Biochemist: The target is a CVNH domain-containing protein from Rhizobiaceae: MRSLALFAACGCVSGVSIAAPTFLDGAYGNAEGCIYAKTGESSGADAFFLLNDEGITTATAYCQFEGTAAKTASGFSIRTRCDAEGEVGPKETVALDRSAMGYTIRFNDGTTWGPLSQCRR

The starting nanobody is: QVQLQESGGGLVQPGGSLRLSCAASGFYFGMFAMYWVRQAPEKGLEWVSTISARGGKTYYKDSVKGRFTVSRDNAKNTLYLQMNSLKPEDAAQYYCAKVTQIDLEGGTIKLSRGQGTQVTVSS

Folding the sequences together gives this model.
């Protein structure tokens, strides 16, 4: 769940820019996912998607990011392990492809979800 | 390289039953929801049923509720559709499918499907 961050930099400087444990500038999602990011509660909708620097969250699954994101030409590449409905799945590397619209998640089999727009604060 | 292979179709009389199978490979089967879709002659692709990655949630088109049951065996990488009380309007080529793209900007999805298996319902 939480990789220990070395960012003990105080919050007295404007903008909390955390380099090592955060590689995304905030959270990304569809409308329902961004509601979940803000409130911690789902609206009950089955189609929500949330991407942040800890992982990918959907209505039925959580894919935890492991290790350090590697920069790519189109965004990032990062290892994941997805837990679906309480059961742990195998690890795989996903790509996070940046565009003007946000990030699209791409799995090893070529499956894509997105684009996910940056959530408002 | 998603690979899906359907089987179990055939000819039945109205009121009969069939069980379809779908063998999956080339992706992590237990991580993804799976779908049954069908296509009758001169019609577009019609959604039939969805099952969540671990089988905890199932969904059905209204016209098949109570007659069709979707299930999966993740240890065998296999998806099933039990079809009971078959009607002539159920006759179609049946495909199992995996979503390969969710386009949240356009509100569309794309599917990968197998070759299909034919279900024919006639007296």
């Amino acid at each position: 769940m939480r990789s220990l961050a070395l960012f003990a930099a105080c919050g007295c400087v404007s903008g909390v820019s955390i380099a090592a444990p955060t590689f995304l500038d905030g959270a990304y999602g569809n409308a329902e996912g961004c509601i979940y990011a803000k409130t911690g509660e789902s609206s009950g909708a089955d189609a929500f998607f949330l991407l942040n620097d800890e992982g990918i969250t959907t209505a039925t699954a959580y894919c935890q990011f492991e290790g350090t994101a590697a920069k790519t030409a189109s965004g990032f590449s990062i290892r994941t392990r997805c837990d679906a409905e309480g059961e742990v799945g195998p690890k795989e590397t996903v790509a996070l492809d940046r565009s003007a619209m946000g990030y699209t998640i791409r799995f090893n089999d070529g499956t894509t979800w997105g684009p996910l727009s940056q959530c408002r604060r | 390289q998603v690979q899906l292979q359907e089987s179990g179709g055939g000819l039945v009389q109205p009121g009969g039953s069939l069980r379809l199978s779908c063998a999956a490979s080339g992706f992590y089967f237990g991580m993804f929801a799976m779908y049954w879709v069908r296509q009758a002659p001169e019609k577009g692709l019609e959604w039939v049923s969805t099952i969540s990655a671990r089988g905890g949630k199932t969904y059905y088109k209204d016209s098949v509720k109570g007659r069709f049951t979707v299930s999966r065996d993740n240890a065998k990488n296999t998806l099933y559709l039990q079809m009971n009380s078959l009607k002539p309007e159920d006759a179609a080529q049946y495909y199992c499918a995996k979503v390969t793209q969710i386009d949240l900007e356009g509100g569309t999805i794309k599917l990968s499907r197998g070759q299909g298996t034919q279900v024919t319902v006639s007296s």

How does it sit?

Structural biologist: Every structure and change in binding here is computed rather than measured. Numbering runs sequentially along each chain. CDR3 pairs backbone to backbone with target T112 and G114, while its K98 forms a salt bridge to target D109. In CDR1, M31 rests against target C82 and F107, and CDR2 meets target E85 and E87.

Biochemist: Binder Y28 touches target P90, and G30 grazes target A84. Would Y28→F + G30→P make a stronger or weaker binder?

Structural biologist: Neither; predicted binding is comparable, so the start remains the incumbent. The pose shifts, F28 spreads over target C82, A84 and E87 through G89, and P30 meets E87. Binder S52 and A53 lose their hydrogen bonds to target E85, perhaps offsetting the added packing.

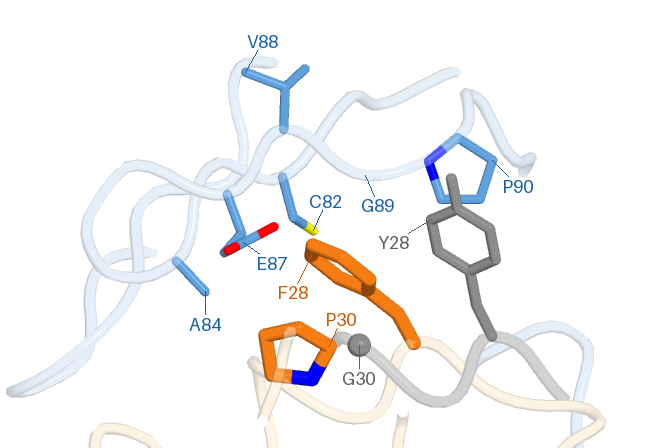
Y28→F + G30→P near target C82, A84 and E87 through P90, with old side chains gray, new ones orange and target residues blue. Throughout, dashed lines are the polar contacts of just the one model drawn; only those that persist from model to model count as bonds in the text.

Biochemist: Binder T100 pairs with target T112's backbone, Q101 brushes that residue, and Y28 touches target P90. Would Y28→F + T100→L + Q101→E loosen the hold?

Structural biologist: No, the predicted hold is much tighter, and this becomes the incumbent. In a shifted pose, F28 covers target C82, A84 and E87 through P90. L100 keeps the pairing and adds target G110, while E101 stays peripheral. Binder M31 gains target A61 and W113. Broader nonpolar packing probably helps, though no single substitution can take the credit.

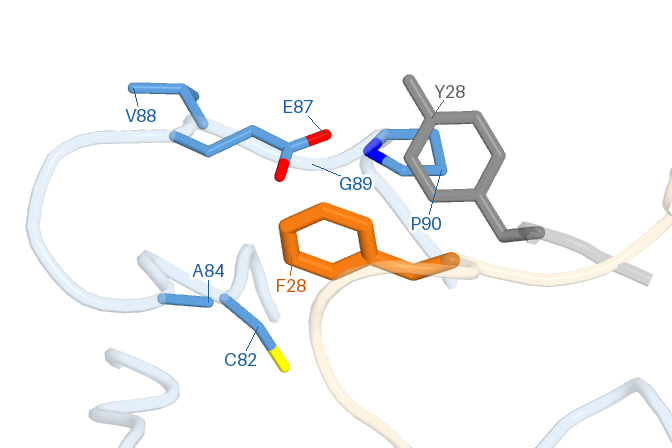
Y28→F beside target C82, A84 and E87 through P90.

Biochemist: Binder G30 grazes target A84 and E87, F32 contacts target T111 and W113, and I102 contacts target F49 and W113. Suppose G30→P + F32→Y + I102→V were introduced?

Structural biologist: Binding would probably weaken. Y32 and V102 keep those partners, and P30 presses against target E87. Binder R54 trades its salt bridge from target E87 to E85, so proline may be disturbing the neighboring loop.

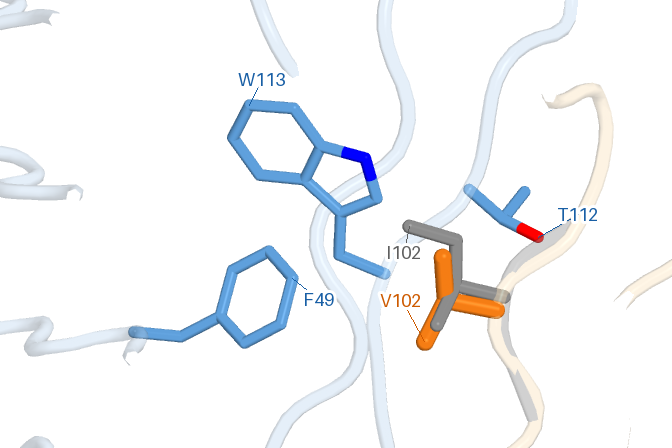
I102→V beside target F49, T112 and W113.

Biochemist: Binder M31 nestles among target A61, C82, F107 and W113, F32 meets target T111 and W113, and A53 skims target T60. M31→L + F32→Y + A53→P would impair recognition. True?

Structural biologist: True, predicted recognition suffers greatly. Y32 keeps its partners and P53 meets target T60, but L31 loses target A61, and binder F27 leaves target D109. Branched leucine may fit less well than flexible methionine, or proline may strain CDR2.

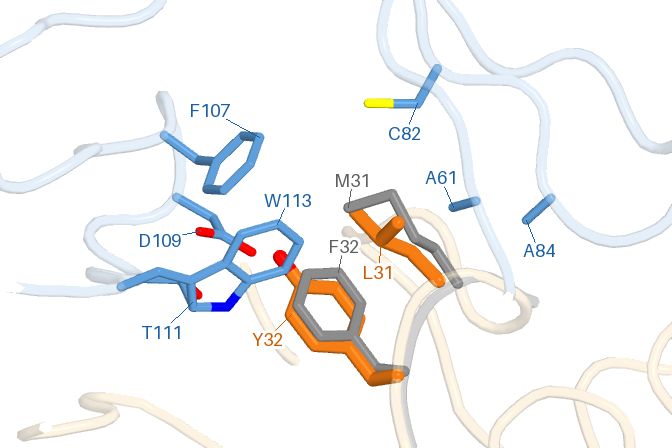
M31→L + F32→Y among target A61, C82, F107, T111 and W113.

Biochemist: Binder F28 covers the target loop around V88, while I102 and L104 both touch target F49. What's the likely effect of F28→H + I102→H + L104→I?

Structural biologist: Likely a large loss in binding. No reliable pose emerges, so the new contacts are unknown. Polar histidines plausibly suit these greasy patches poorly.

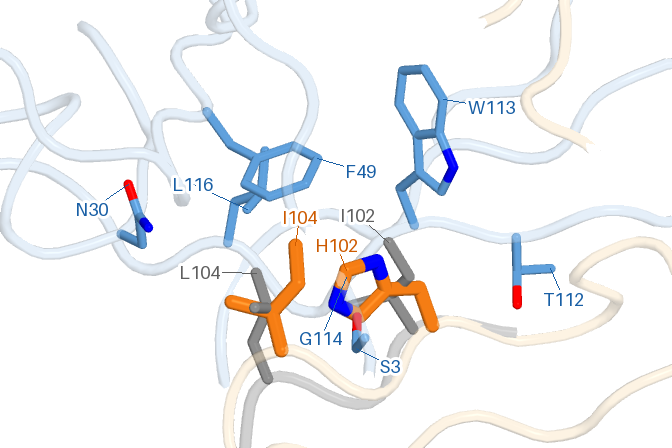
L104→I + I102→H near target F49, W113, G114 and L116.

Biochemist: Binder Y59 hydrogen-bonds to target D46, E101 skims target T112, and D103 skims target G114 and P115. Is Y59→E + E101→P + D103→Y stronger or weaker?

Structural biologist: Much weaker in the prediction, with no dependable placement. Glutamate might repel target D46, and proline might distort the paired CDR3 strand.

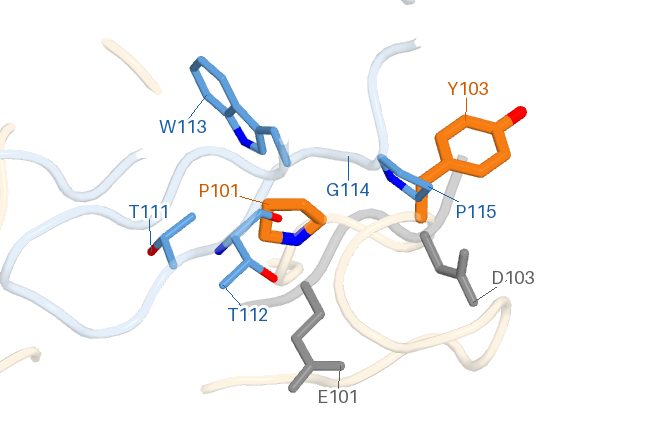
D103→Y + E101→P laid onto the incumbent's pose, beside target T111 through P115.

Biochemist: Binder G30 lies lightly against target A84 and E87, and I102 contacts target F49 and W113. Would you expect G30→P + I102→V to loosen the hold?

Structural biologist: Yes, the modelled hold loosens, even with F32 retained. V102 keeps its partners, but P30 again meets target E87, and binder R54 loses that salt bridge and its hydrogen bond to target A84. That casts suspicion on the proline without isolating it.

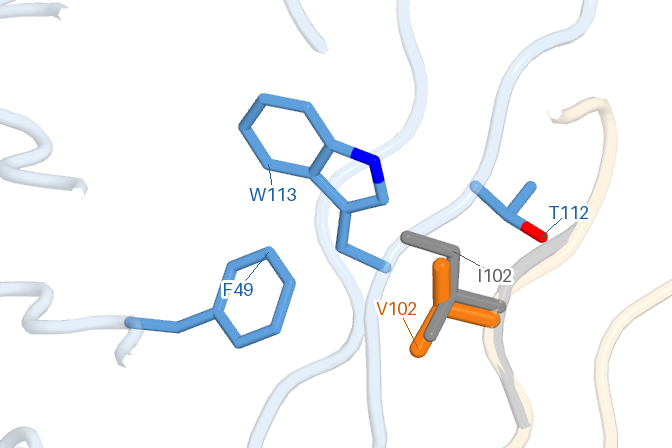
I102→V with target F49, T112 and W113.

Biochemist: Binder F28 covers target C82, A84 and E87 through P90, while K57 and Y59 engage target D46. Suppose the binder carried F28→Y + K57→R + Y59→D?

Structural biologist: Binding would probably weaken. Y28 reaches only target G89 and P90, perhaps because its hydroxyl is awkward to bury. R57 preserves the salt bridge to target D46, but D59 finds no steady partner, and binder M31 loses target A61 and W113.

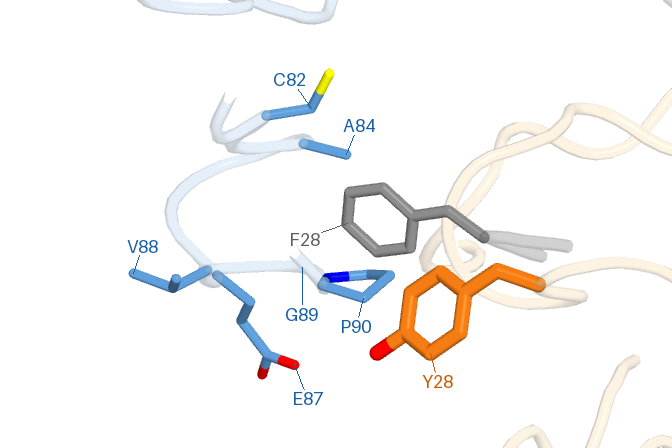
F28→Y beside target C82, A84 and E87 through P90.

Biochemist: Binder M31 contacts target A61, C82, F107 and W113, and L104 contacts target F49 and G114. M31→I + L104→T would impair recognition. True?

Structural biologist: True, a severe impairment is predicted, and the pose is uncertain. Both replacements branch close to the backbone and may fill these hydrophobic sites poorly; threonine also adds polarity.

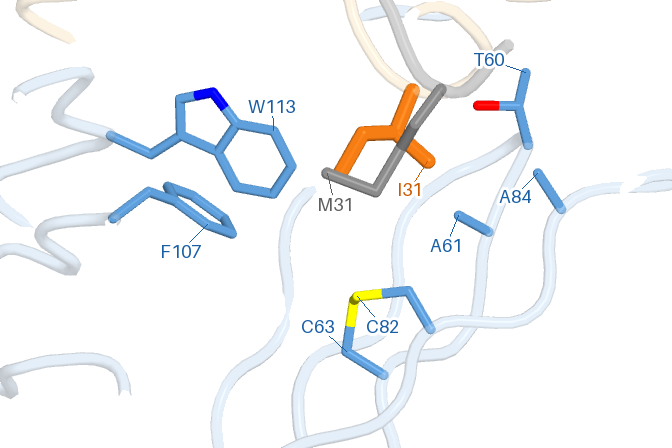
M31→I among target A61, C82, F107 and W113.

Biochemist: Binder F32 touches target T111 and W113, and E105 touches target M101 and P115. What's the likely effect of F32→Y + E105→L?

Structural biologist: Likely no real change, so the incumbent stays. Y32 keeps its partners, L105 retains only target P115, and binder L104 gains target L116. Binder K57 and Y59 lose their polar bonds to target D46, so gains and losses may cancel.

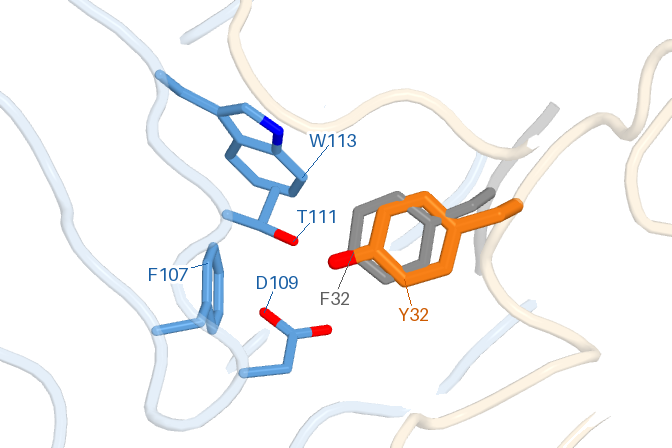
F32→Y near target F107, D109, T111 and W113.

Biochemist: Binder V99 grazes target T111, and I102 rests against target F49 and W113. Would you call the V99→P + I102→V variant stronger or weaker?

Structural biologist: Stronger, by prediction, and it becomes the incumbent. P99 still makes little contact. V102 loses target F49 but keeps W113 and the backbone pairing, while binder L104 gains target L116. The contacts hardly explain the gain; proline may hold CDR3 in its binding shape.

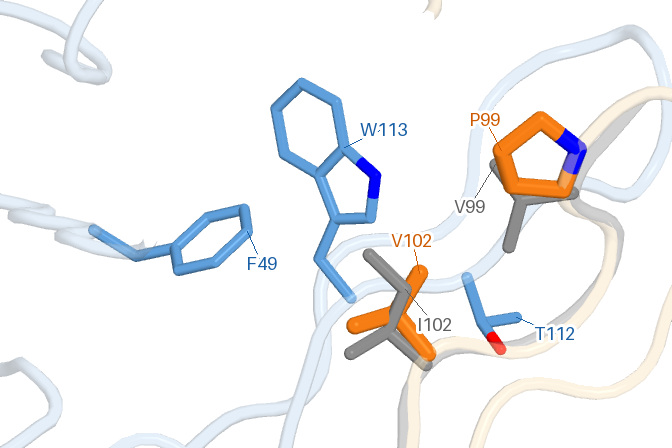
I102→V + V99→P with target F49, T112 and W113.

Biochemist: Binder F27 touches target D109, F28 covers the target's V88 loop, and R54 engages target T60, A84, E85 and E87. Would F27→R + F28→P + R54→K loosen the hold?

Structural biologist: Yes, it is expected to loosen sharply, and no trustworthy pose remains. Losing both aromatic rings probably costs packing, and lysine may not reproduce arginine's hydrogen bonding.

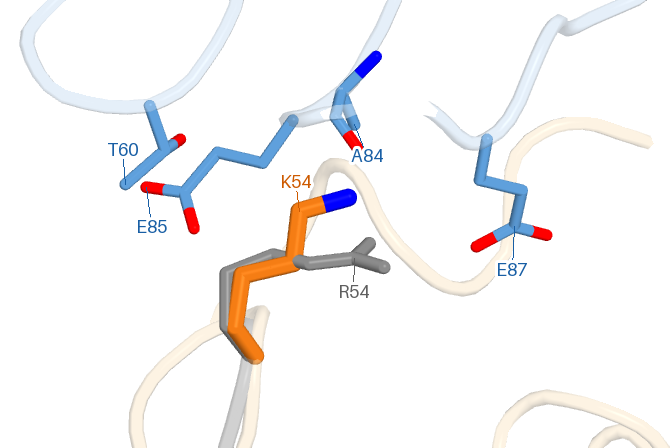
R54→K laid onto the incumbent's pose, beside target T60, A84, E85 and E87.

Biochemist: Binder G30 brushes target A84 and E87, and A53 brushes target T60. Suppose G30→P + A53→P were introduced?

Structural biologist: Binding would probably weaken greatly. P53 settles against target T60 and P30 stays marginal, but binder R54 loses its grip on target A84 and its salt bridge to E87. Stiffening these loops may misplace the arginine.

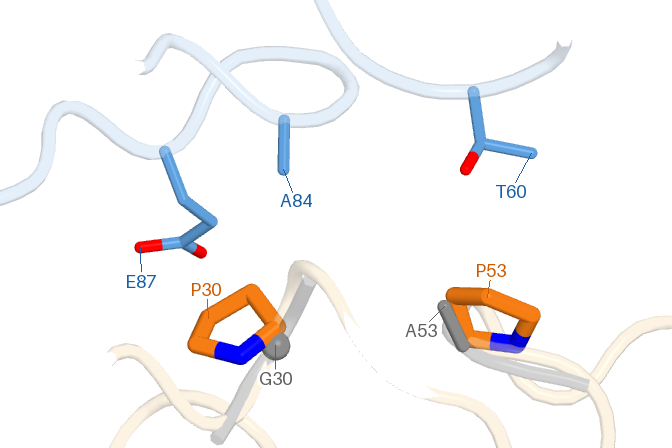
G30→P + A53→P near target T60, A84 and E87.

Biochemist: Binder F28 spans target C82, A84 and E87 through P90, G30 skims that patch, and L104 contacts target F49, G114 and L116. F28→L + G30→A + L104→M would impair recognition. True?

Structural biologist: True, computed recognition declines. A30 adds a backbone hydrogen bond to target T60, and M104 adds target W113. However, L28 misses target V88 and P90, and binder V2 and F27 leave target D109. Those losses may outweigh the additions.

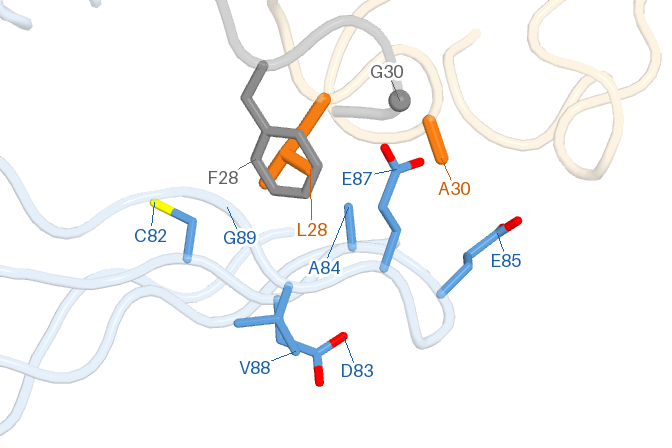
F28→L + G30→A beside target C82, A84, E85, E87 and G89.

Biochemist: Binder M31 sits among target A61, C82, F107 and W113, R54 bonds to target A84 and E87, and E105 touches target M101 and P115. What's the likely effect of M31→V + R54→H + E105→F?

Structural biologist: Likely a large loss in binding. F105 keeps its partners, but V31 loses target A61 and F107, and H54 loses target A84 and E87. The shorter side chains at 31 and 54 probably lack the reach, and histidine is mostly uncharged.

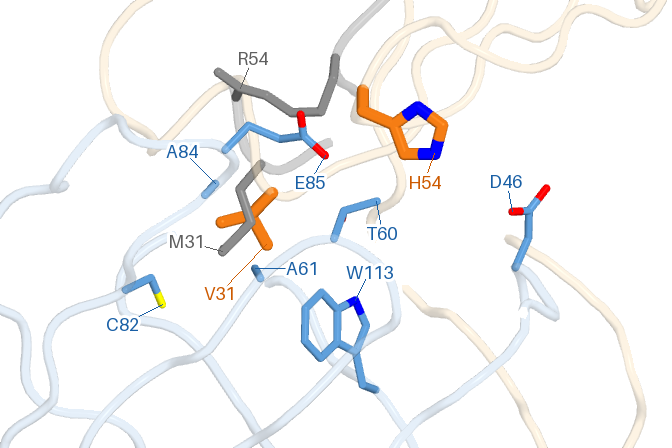
M31→V + R54→H among target T60, A61, C82, A84, E85 and W113.

Biochemist: Which design comes out best overall?

Structural biologist: The one carrying Y28→F + V99→P + T100→L + Q101→E + I102→V: QVQLQESGGGLVQPGGSLRLSCAASGFFFGMFAMYWVRQAPEKGLEWVSTISARGGKTYYKDSVKGRFTVSRDNAKNTLYLQMNSLKPEDAAQYYCAKPLEVDLEGGTIKLSRGQGTQVTVSS

It is predicted to bind far better than the start, with moderate confidence in its interface.

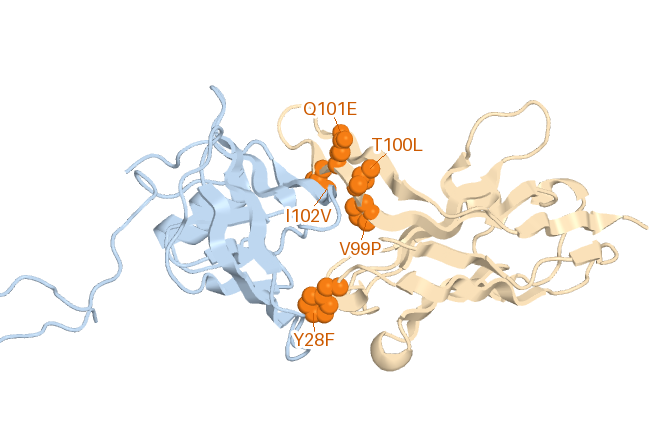
The final complex, with the target pale blue, the binder pale orange and side chains differing from the start as orange spheres.

Biochemist: What does this target want from a binder?

Structural biologist: The substitutions come in groups, so individual preferences are inferences. The predictions favor a CDR3 strand whose positions 100, 102 and 104 pair with target T112 and G114 and carry nonpolar side chains, here leucine, valine and leucine, preceded by proline at 99. They favor phenylalanine at binder 28 across the target's V88 loop, and long, unbranched methionine at 31 beside target F107 and W113. Around that core, binder F27 and F32 add aromatic packing, while R54, K57 and K98 offer positive charges to target E87, D46 and D109 respectively. The predictions argue against proline at binder 30 or 53, branching at 31, a shorter side chain at 54, acids at 59, and polar residues at 102 or 104.